# Fitting a nanobody to an FMN-binding protein

The target is a pyridoxamine 5'-phosphate oxidase-like FMN-binding protein from Planctomycetota. Its site combines helices, strands and loops into a largely hydrophobic surface with some acidic residues. All structures and binding outcomes described here are computed predictions, not measurements.

Target sequence: MGILMTDTGLAKSIVRAARSASLGTIEPDGGPFVSLVTVAATSGSDPESVPTVLMLLSGLARHTKNLNANASASLLLAEAPSGTSGEPLAAARVTLVGTVKKLESGSDAEARAVFLDAHPSAELYAGFGDFAIYEFSITTAHLVAGFGRIETVSADQL

Starting nanobody: QLQLVETGGGLVKPGGSLRLSCVVSGFSVLLSLMAWVRQAPGKELEWVSSIISIEEVSYYEDSVKGRFTISTDNAKNTLYLQMSSLKPEDTAVYYCARAAYRDGRIIVLHWGQGTQVTVSS

Predicted structure:
């Protein structure tokens, strides 16, 4: 017998553990665009605070140009030990809906440290002038856990 | 053990094309800053192109823009340089490299033995 996490607790766990995500952005013509990005959730000093999701993005990338023109975005995060799924959609996953802002280089030191701790290889290129930390602020989270557990929560419930 | 192995060089006429390949072991091409650098006879090493595959960005030296395309096949851990409209000035040994960007410049951390490209009529 195991202890089941609450749906809010499971969603929070997925967000805090995620290292990659599918990022949805809006193209200049209004159409959708999806790309794979590396992510790191903020923890803050208060464990009950709502996390944000950090990304290190180049200003030259298509998804970054999309975000600079329209801040609305989504992130799909999966609870996936990759390589263990026999069923394509068996793993729990969370869709985050929210907005993204670019952090100013003079005040992003803590966010940059959080991201580089999660992704040490990024230190090789994080210093390019076209790279910046982008912060995803969560509005809602849509959890799909296995066996029919589906819930949408607002960011303040995380 | 880090290893970068370049292939695909050869002799080609001006205006021709070549595709260089670099098979990498010991580290991830996807997660790295990868580069092609070259050394023409009697000249210093010259940066040609770089890619950060996971970020989907590529960079090119001005003289090769529009003629060369850097790419990766991440499943094969392989870096490519597609060269077209080749000129005699492109004659060089081409090296596949793992790099870092520090203090406003690219620093080569590891490179292979190189492959010779000769553009001659």
């Amino acid at each position: 017998m195991g202890i089941l996490m609450t749906d809010t607790g499971l969603a929070k766990s997925i967000v805090r553990a995620a290292r990659s995500a599918s990022l949805g952005t809006i193209e200049p013509d209004g159409g959708p665009f999806v790309s794979l990005v590396t992510v790191a959730a903020t923890s803050g000093s208060d464990p009950e605070s709502v996390p944000t999701v950090l990304m290190l993005l180049s200003g030259l990338a298509r998804h970054t140009k999309n975000l600079n023109a329209n801040a609305s975005a989504s992130l799909l995060l999966a609870e996936a030990p990759s390589g263990t799924s026999g069923e394509p959609l068996a793993a729990a996953r969370v869709t985050l809906v929210g907005t993204v802002k670019k952090l100013e280089s003079g005040s992003d030191a803590e966010a940059r440290a959080v991201f580089l701790d999660a992704h040490p290889s990024a230190e090789l290129y994080a210093g390019f002038g076209d790279f910046a930390i982008y912060e995803f602020s969560i509005t809602t989270a849509h959890l799909v856990a296995g066996f029919g557990r589906i819930e949408t929560v607002s960011a303040d419930q995380l | 053990q880090l290893q970068l192995v370049e292939t695909g060089g050869g002799l080609v006429k001006p205006g021709g094309s070549l595709r260089l390949s670099c098979v990498v072991s010991g580290f991830s091409v996807l997660l790295s800053l990868m580069a092609w650098v070259r050394q023409a006879p009697g000249k210093e090493l010259e940066w040609v192109s770089s890619i950060i595959s996971i970020e989907e960005v590529s960079y090119y030296e001005d003289s090769v823009k529009g003629r060369f395309t850097i790419s990766t096949d991440n499943a094969k851990n392989t870096l490519y340089l597609q060269m077209s409209s080749l000129k005699p000035e492109d004659t060089a040994v081409y090296y596949c490299a793992r790099a870092a960007y520090r203090d406003g410049r690219i620093i080569v951390l590891h490179w292979g033995q190189g492959t010779q490209v000769t553009v001659s009529s």

Numbering is sequential along each chain, not by an antibody scheme. Initially, the binder's CDR2 rests against target residues including L60, Y125, F128, D130 and F131. CDR3 meets the target's L124, G127 and F128, and CDR1 also touches F128. Each mutant is compared with the parent sequence, the best design so far, and all changes are in the binder.

## CDR3 and the target helix at L124

How does A100L+Y101F+L109R compare with the starting sequence?

Predicted binding is weaker. In the parent, the binder's A100 rests on target L124 and L109 grazes it, while Y101 makes a backbone-to-backbone hydrogen bond with L124 and lies against target G127 and F128. The mutant has no reliable placement, and no single change can be blamed.

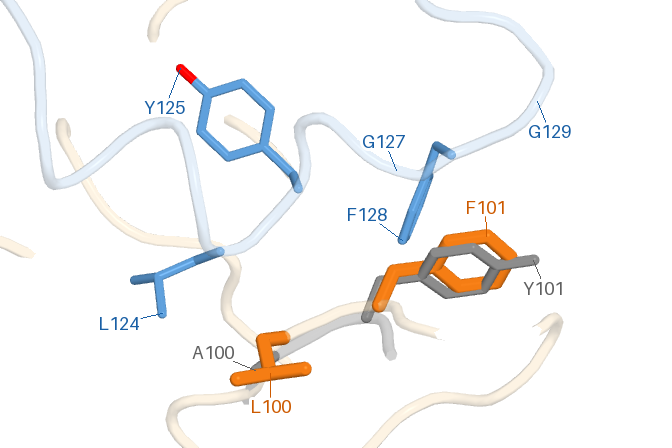
Y101F and A100L near target L124, Y125, G127 and F128, with old side chains gray, new ones orange and target residues blue. These views use one predicted model apiece and draw its polar contacts as dashes; the text follows the consensus of the predictions, so the two can differ.

What does Y59K+A100G+L109Y do?

It comes out behind in the prediction, with no dependable binding geometry. The parent's Y59 touches target L60 and hydrogen-bonds to target D130. Lysine could pair with that acid, but it lacks the ring, and glycine removes the methyl group facing target L124. Either loss, or the tyrosine at 109, might be responsible.

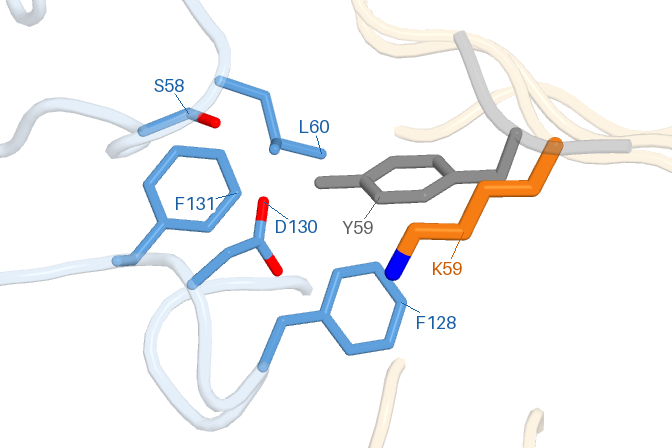
Y59K beside target L60, F128, D130 and F131.

How does A99S fare?

This mutant is a better predicted binder and becomes the parent sequence. Serine, like alanine, only brushes target L124, so direct contact does not explain the gain. Elsewhere, binder L33 now meets target Y125, while binder E55 reaches target L57 and hydrogen-bonds to the backbone of target S58. The serine may subtly adjust how the loops sit.

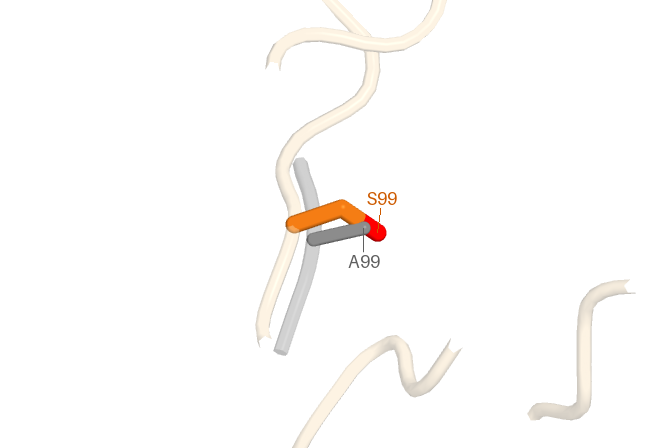
A99S, with no target residue close enough to be drawn.

What happens with A100L alone?

It is predicted to bind far worse. Alanine rests against target L124, whereas the leucine mutant cannot be placed reliably. Two leucines are chemically compatible, so the difficulty may lie in how this parent's loop accommodates a larger side chain.

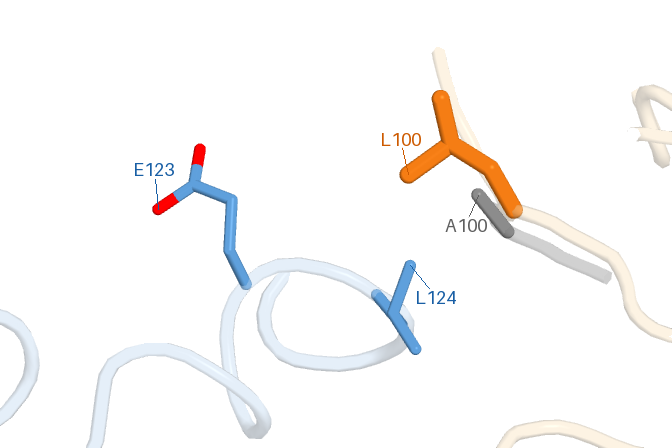
A100L next to target E123 and L124.

## CDR2 and the target's aromatic patch

What is the effect of Y59R?

Predicted binding is about the same, and tyrosine stays. Its hydrogen bond and packing with target D130 give way to an arginine salt bridge with D130 and contact with target F128. Binder R102 also pairs with target E123, and binder E55 hydrogen-bonds to target Y125, but the contacts that arrived with A99S disappear. Gains and losses seem to cancel.

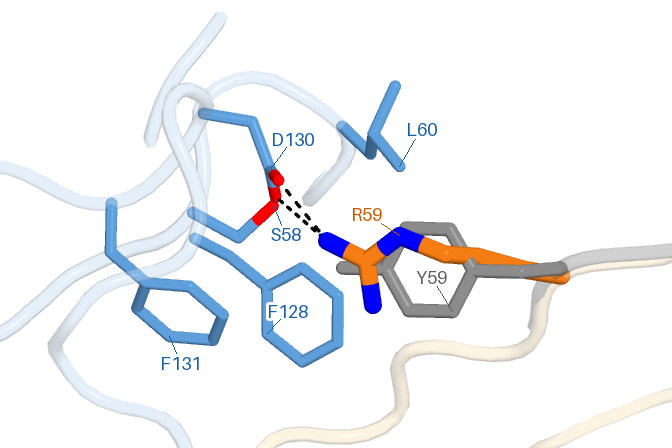
Y59R near target L60, F128, D130 and F131.

Where does I52V leave the design?

It comes out ahead in the prediction and is carried forward. Isoleucine touches target Y125, F128 and F131; valine, one carbon smaller, keeps Y125 and F131. Meanwhile, the backbone of binder L31 gains a hydrogen bond to target S121, and binder R102 forms a salt bridge with target E123. A smaller hydrophobic group on these rings may let neighboring loops settle closer.

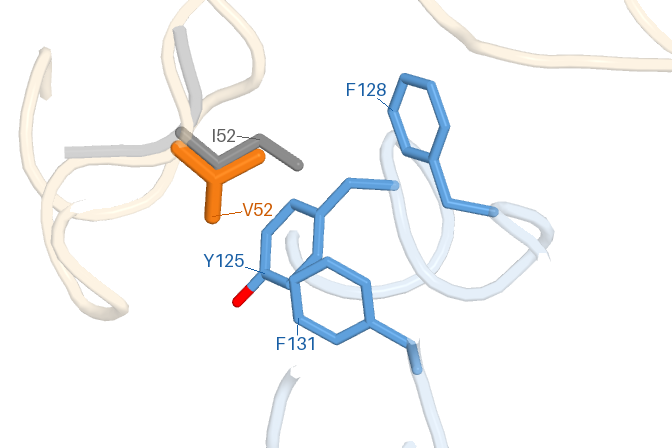
I52V with target Y125, F128 and F131.

How does the calculation treat V57L+Y59W+R102F?

The mutant is strongly disfavored and finds no convincing position on the target. In the parent, V57 nestles among target S58, L60, A61 and F131, Y59 hydrogen-bonds to target D130, and R102 pairs with target E123. Crowding and lost polar bonds are both plausible causes, but they cannot be separated here.

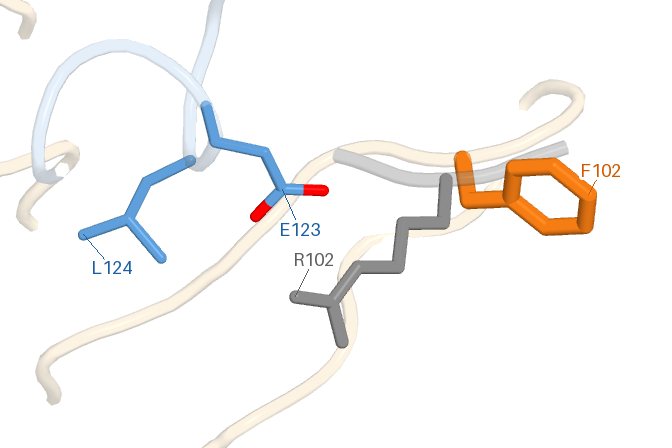
R102F near target E123 and L124, with the mutant laid onto the parent's pose.

## CDR1 and CDR3 beside the helix

What comes of S28P+A100L+V108P?

Predicted binding is stronger, and all three changes enter the parent sequence. Binder positions 28 and 108 make no lasting target contact before or after, and L100 lies against target L124 as alanine does.

A100L alone is heavily disfavored in an earlier parent, so context evidently matters. Prolines restrict the backbone and might shape the loops to accept leucine. However, this parent also carries I52V, and no individual change can take the credit.

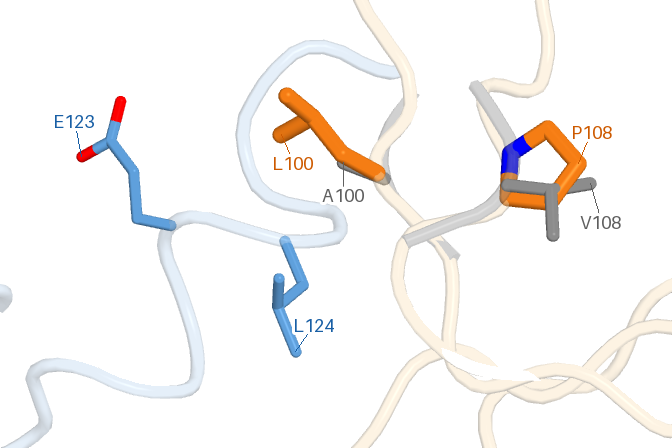
A100L and V108P, shown with target E123 and L124.

How does R98L compare?

The prediction is essentially unchanged, so arginine remains. Binder R98 lies against target L124, which leucine hardly reaches, while binder I106 picks up contact with target F128. One contact may compensate for the other.

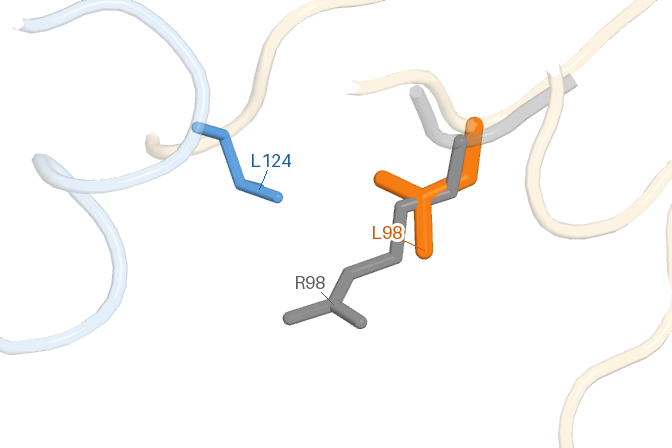
R98L beside target L124.

## The CDR2 surface and the rim of the interface

What follows from L31V+E55I+V57Q?

The result is a much poorer predicted binder, which shifts on the target. The parent's E55 hydrogen-bonds to target H63 and the backbone of target S58. Isoleucine's side chain can do neither, and rests on target Y125 and F131. Binder Q57 lacks valine's contacts with target L60 and A61, and binder V31 loses the backbone bond to target S121.

In addition, binder V52 moves from target Y125 and F131 to F128, and binder L100 leaves target L124. Reversing the polar and nonpolar character of positions 55 and 57 may drive the shift, although L31V could contribute.

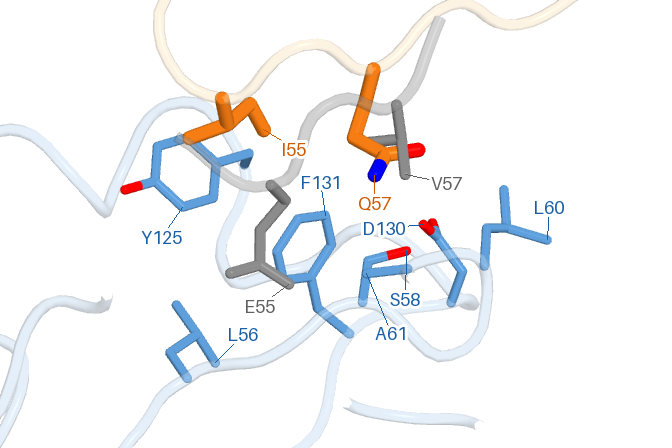
E55I and V57Q among target S58, L60, A61, Y125 and F131.

What does the binder change S58T do?

It comes out level in the prediction and is not kept. Neither serine nor threonine holds a steady contact with the target, which probably explains why the extra methyl group matters little.

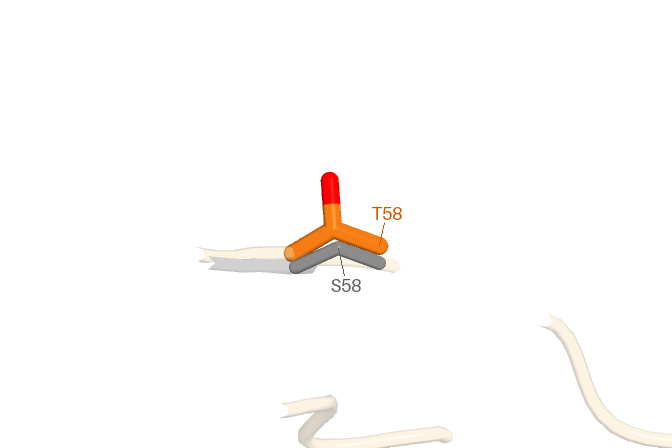
S58T in the binder, with no target residue near enough to show.

And what about D103G, in CDR3?

The calculation has no clear preference, and the parent stands. Neither residue engages the target consistently, so this charge appears dispensable to the modelled interface.

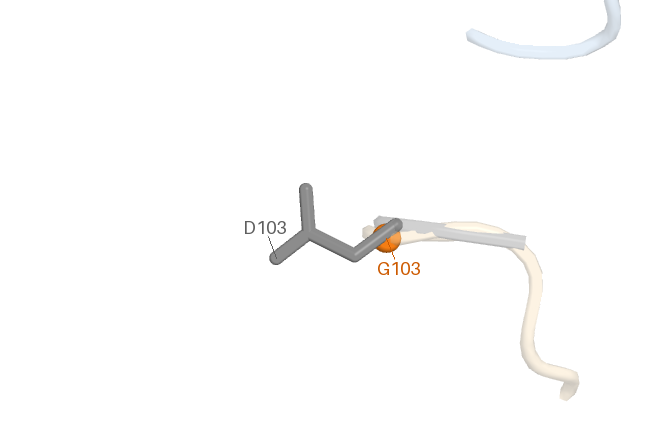
D103G, with no target residue within drawing range.

How does V57W fare?

Predicted binding is far weaker, and no well-defined complex emerges. Valine fits against target S58, L60, A61 and F131, where tryptophan's double ring probably lacks room. The mutants carrying leucine or glutamine here are consistent with a size limit, though both include other changes.

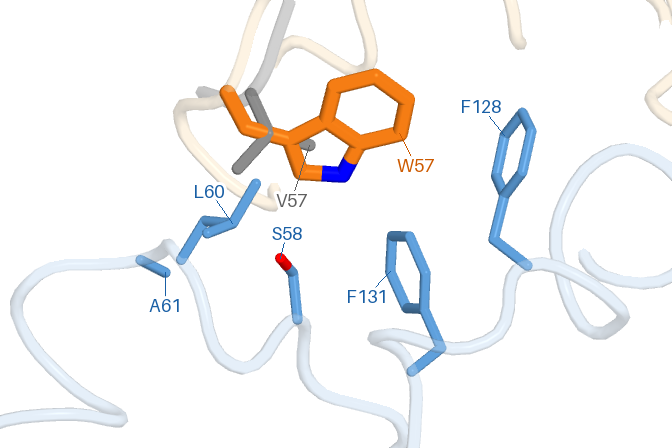
V57W with target S58, L60, A61, F128 and F131.

## Around the target's L124 and F128

What is the result of L33W in CDR1?

The mutant falls far behind in the prediction. Binder L33 contacts target L124 and F128, a natural hydrophobic match. With tryptophan the binder has no reliable placement, suggesting that the space does not accept so bulky a group.

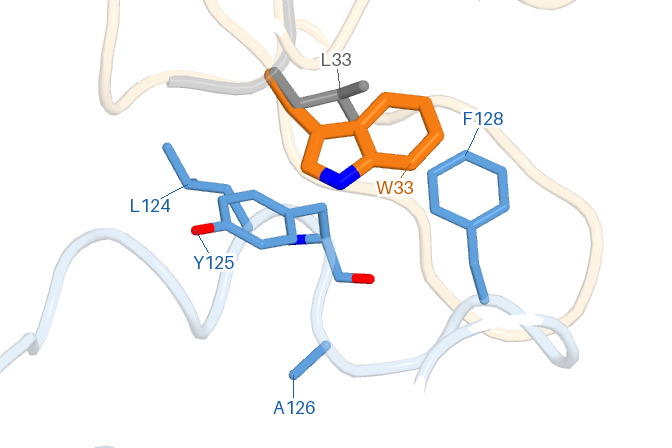
L33W near target L124, Y125, A126 and F128, with the mutant laid onto the parent's pose.

How does L33P do at the same position?

It too is predicted to bind far worse, with no settled arrangement on the target. Proline may fail to span target L124 and F128 as leucine does, or may distort the backbone. Together, the two mutants suggest that this position needs leucine's shape as well as its hydrophobicity.

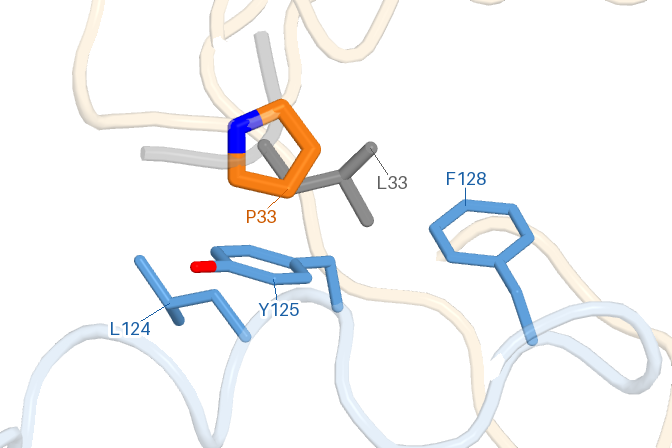
L33P beside target L124, Y125 and F128.

What does S99Y bring?

It is strongly disfavored by the calculation. Serine and tyrosine both merely skim target L124, so the contacts do not explain the result. Since serine is also favored over alanine, a small polar group may help support the shape of CDR3.

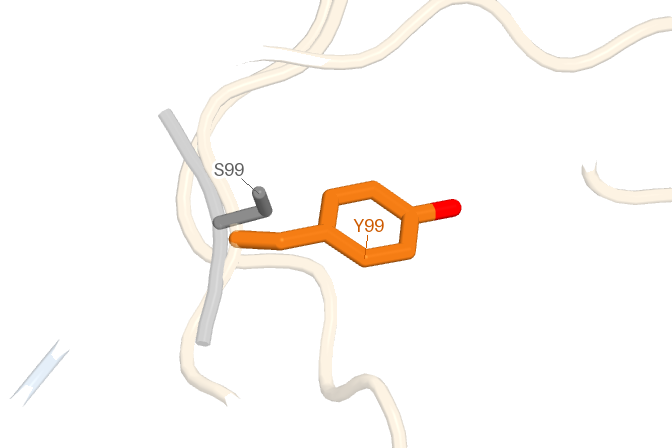
S99Y, with no target residue close enough to appear.

How does V52L+Y59N+Y101T compare with the parent sequence?

It is a far poorer predicted binder, whose position on the target is uncertain. The parent's V52 sits on target Y125 and F131, its Y59 on target F128 and D130, and its Y101 on target G127 and F128. Removing both rings may strip the packing around F128, and leucine may crowd position 52, but their separate effects are unknown.

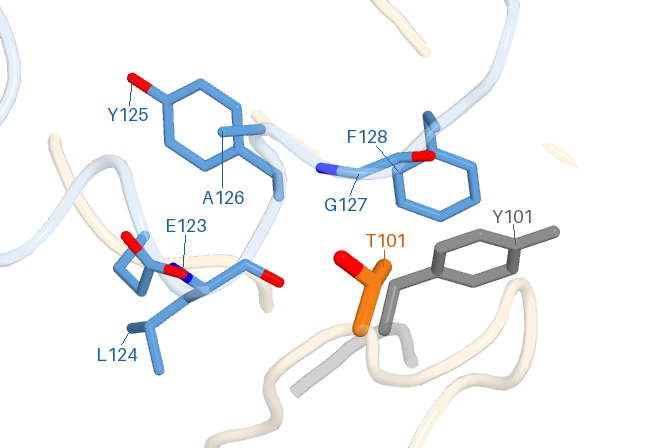
Y101T near target L124, Y125, G127 and F128, with the mutant laid onto the parent's pose.

## The whole interface

The best design carries S28P+I52V+A99S+A100L+V108P. It is predicted to bind far better than the starting nanobody, through a well-defined interface.

Final sequence: QLQLVETGGGLVKPGGSLRLSCVVSGFPVLLSLMAWVRQAPGKELEWVSSIVSIEEVSYYEDSVKGRFTISTDNAKNTLYLQMSSLKPEDTAVYYCARSLYRDGRIIPLHWGQGTQVTVSS

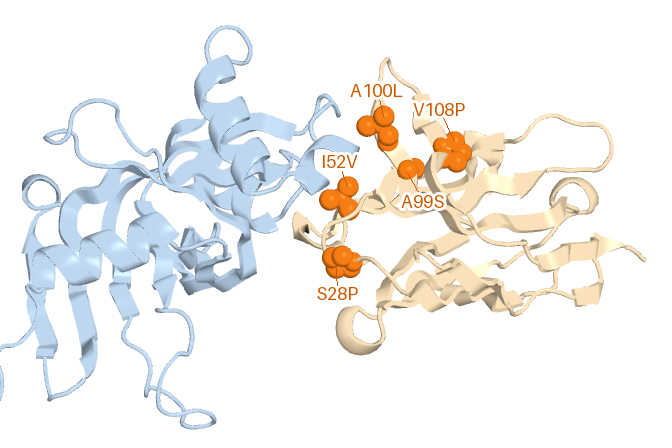
The final complex, with the target pale blue, the binder pale orange and side chains that differ from the start as orange spheres.

The predictions favor compact hydrophobic side chains against the target's L124, Y125, F128 and F131: leucine at binder position 33 and valines at 52 and 57. Binder I54 extends this surface to target L36.

Polar bonds accompany that packing. The favored design has glutamate at 55 for target H63 and the S58 backbone, and tyrosine at 59 for target D130, where arginine does about as well. The backbones of binder L31 and Y101 bond to target S121 and L124, respectively, while the Y101 ring covers target G127 and F128.

In CDR3, the predictions favor a small serine at 99. Leucine at 100 packs against target L124, but is favored only in the design that also has V52 and both new prolines. The changes tried at binder positions 58, 98 and 103 make little difference.

The calculation argues against bulky rings at 33, 57 and 99, proline at 33, and combined changes that remove the hydrogen bonds of E55 or both tyrosines at 59 and 101. On this surface, it favors a close fit over added hydrophobic bulk.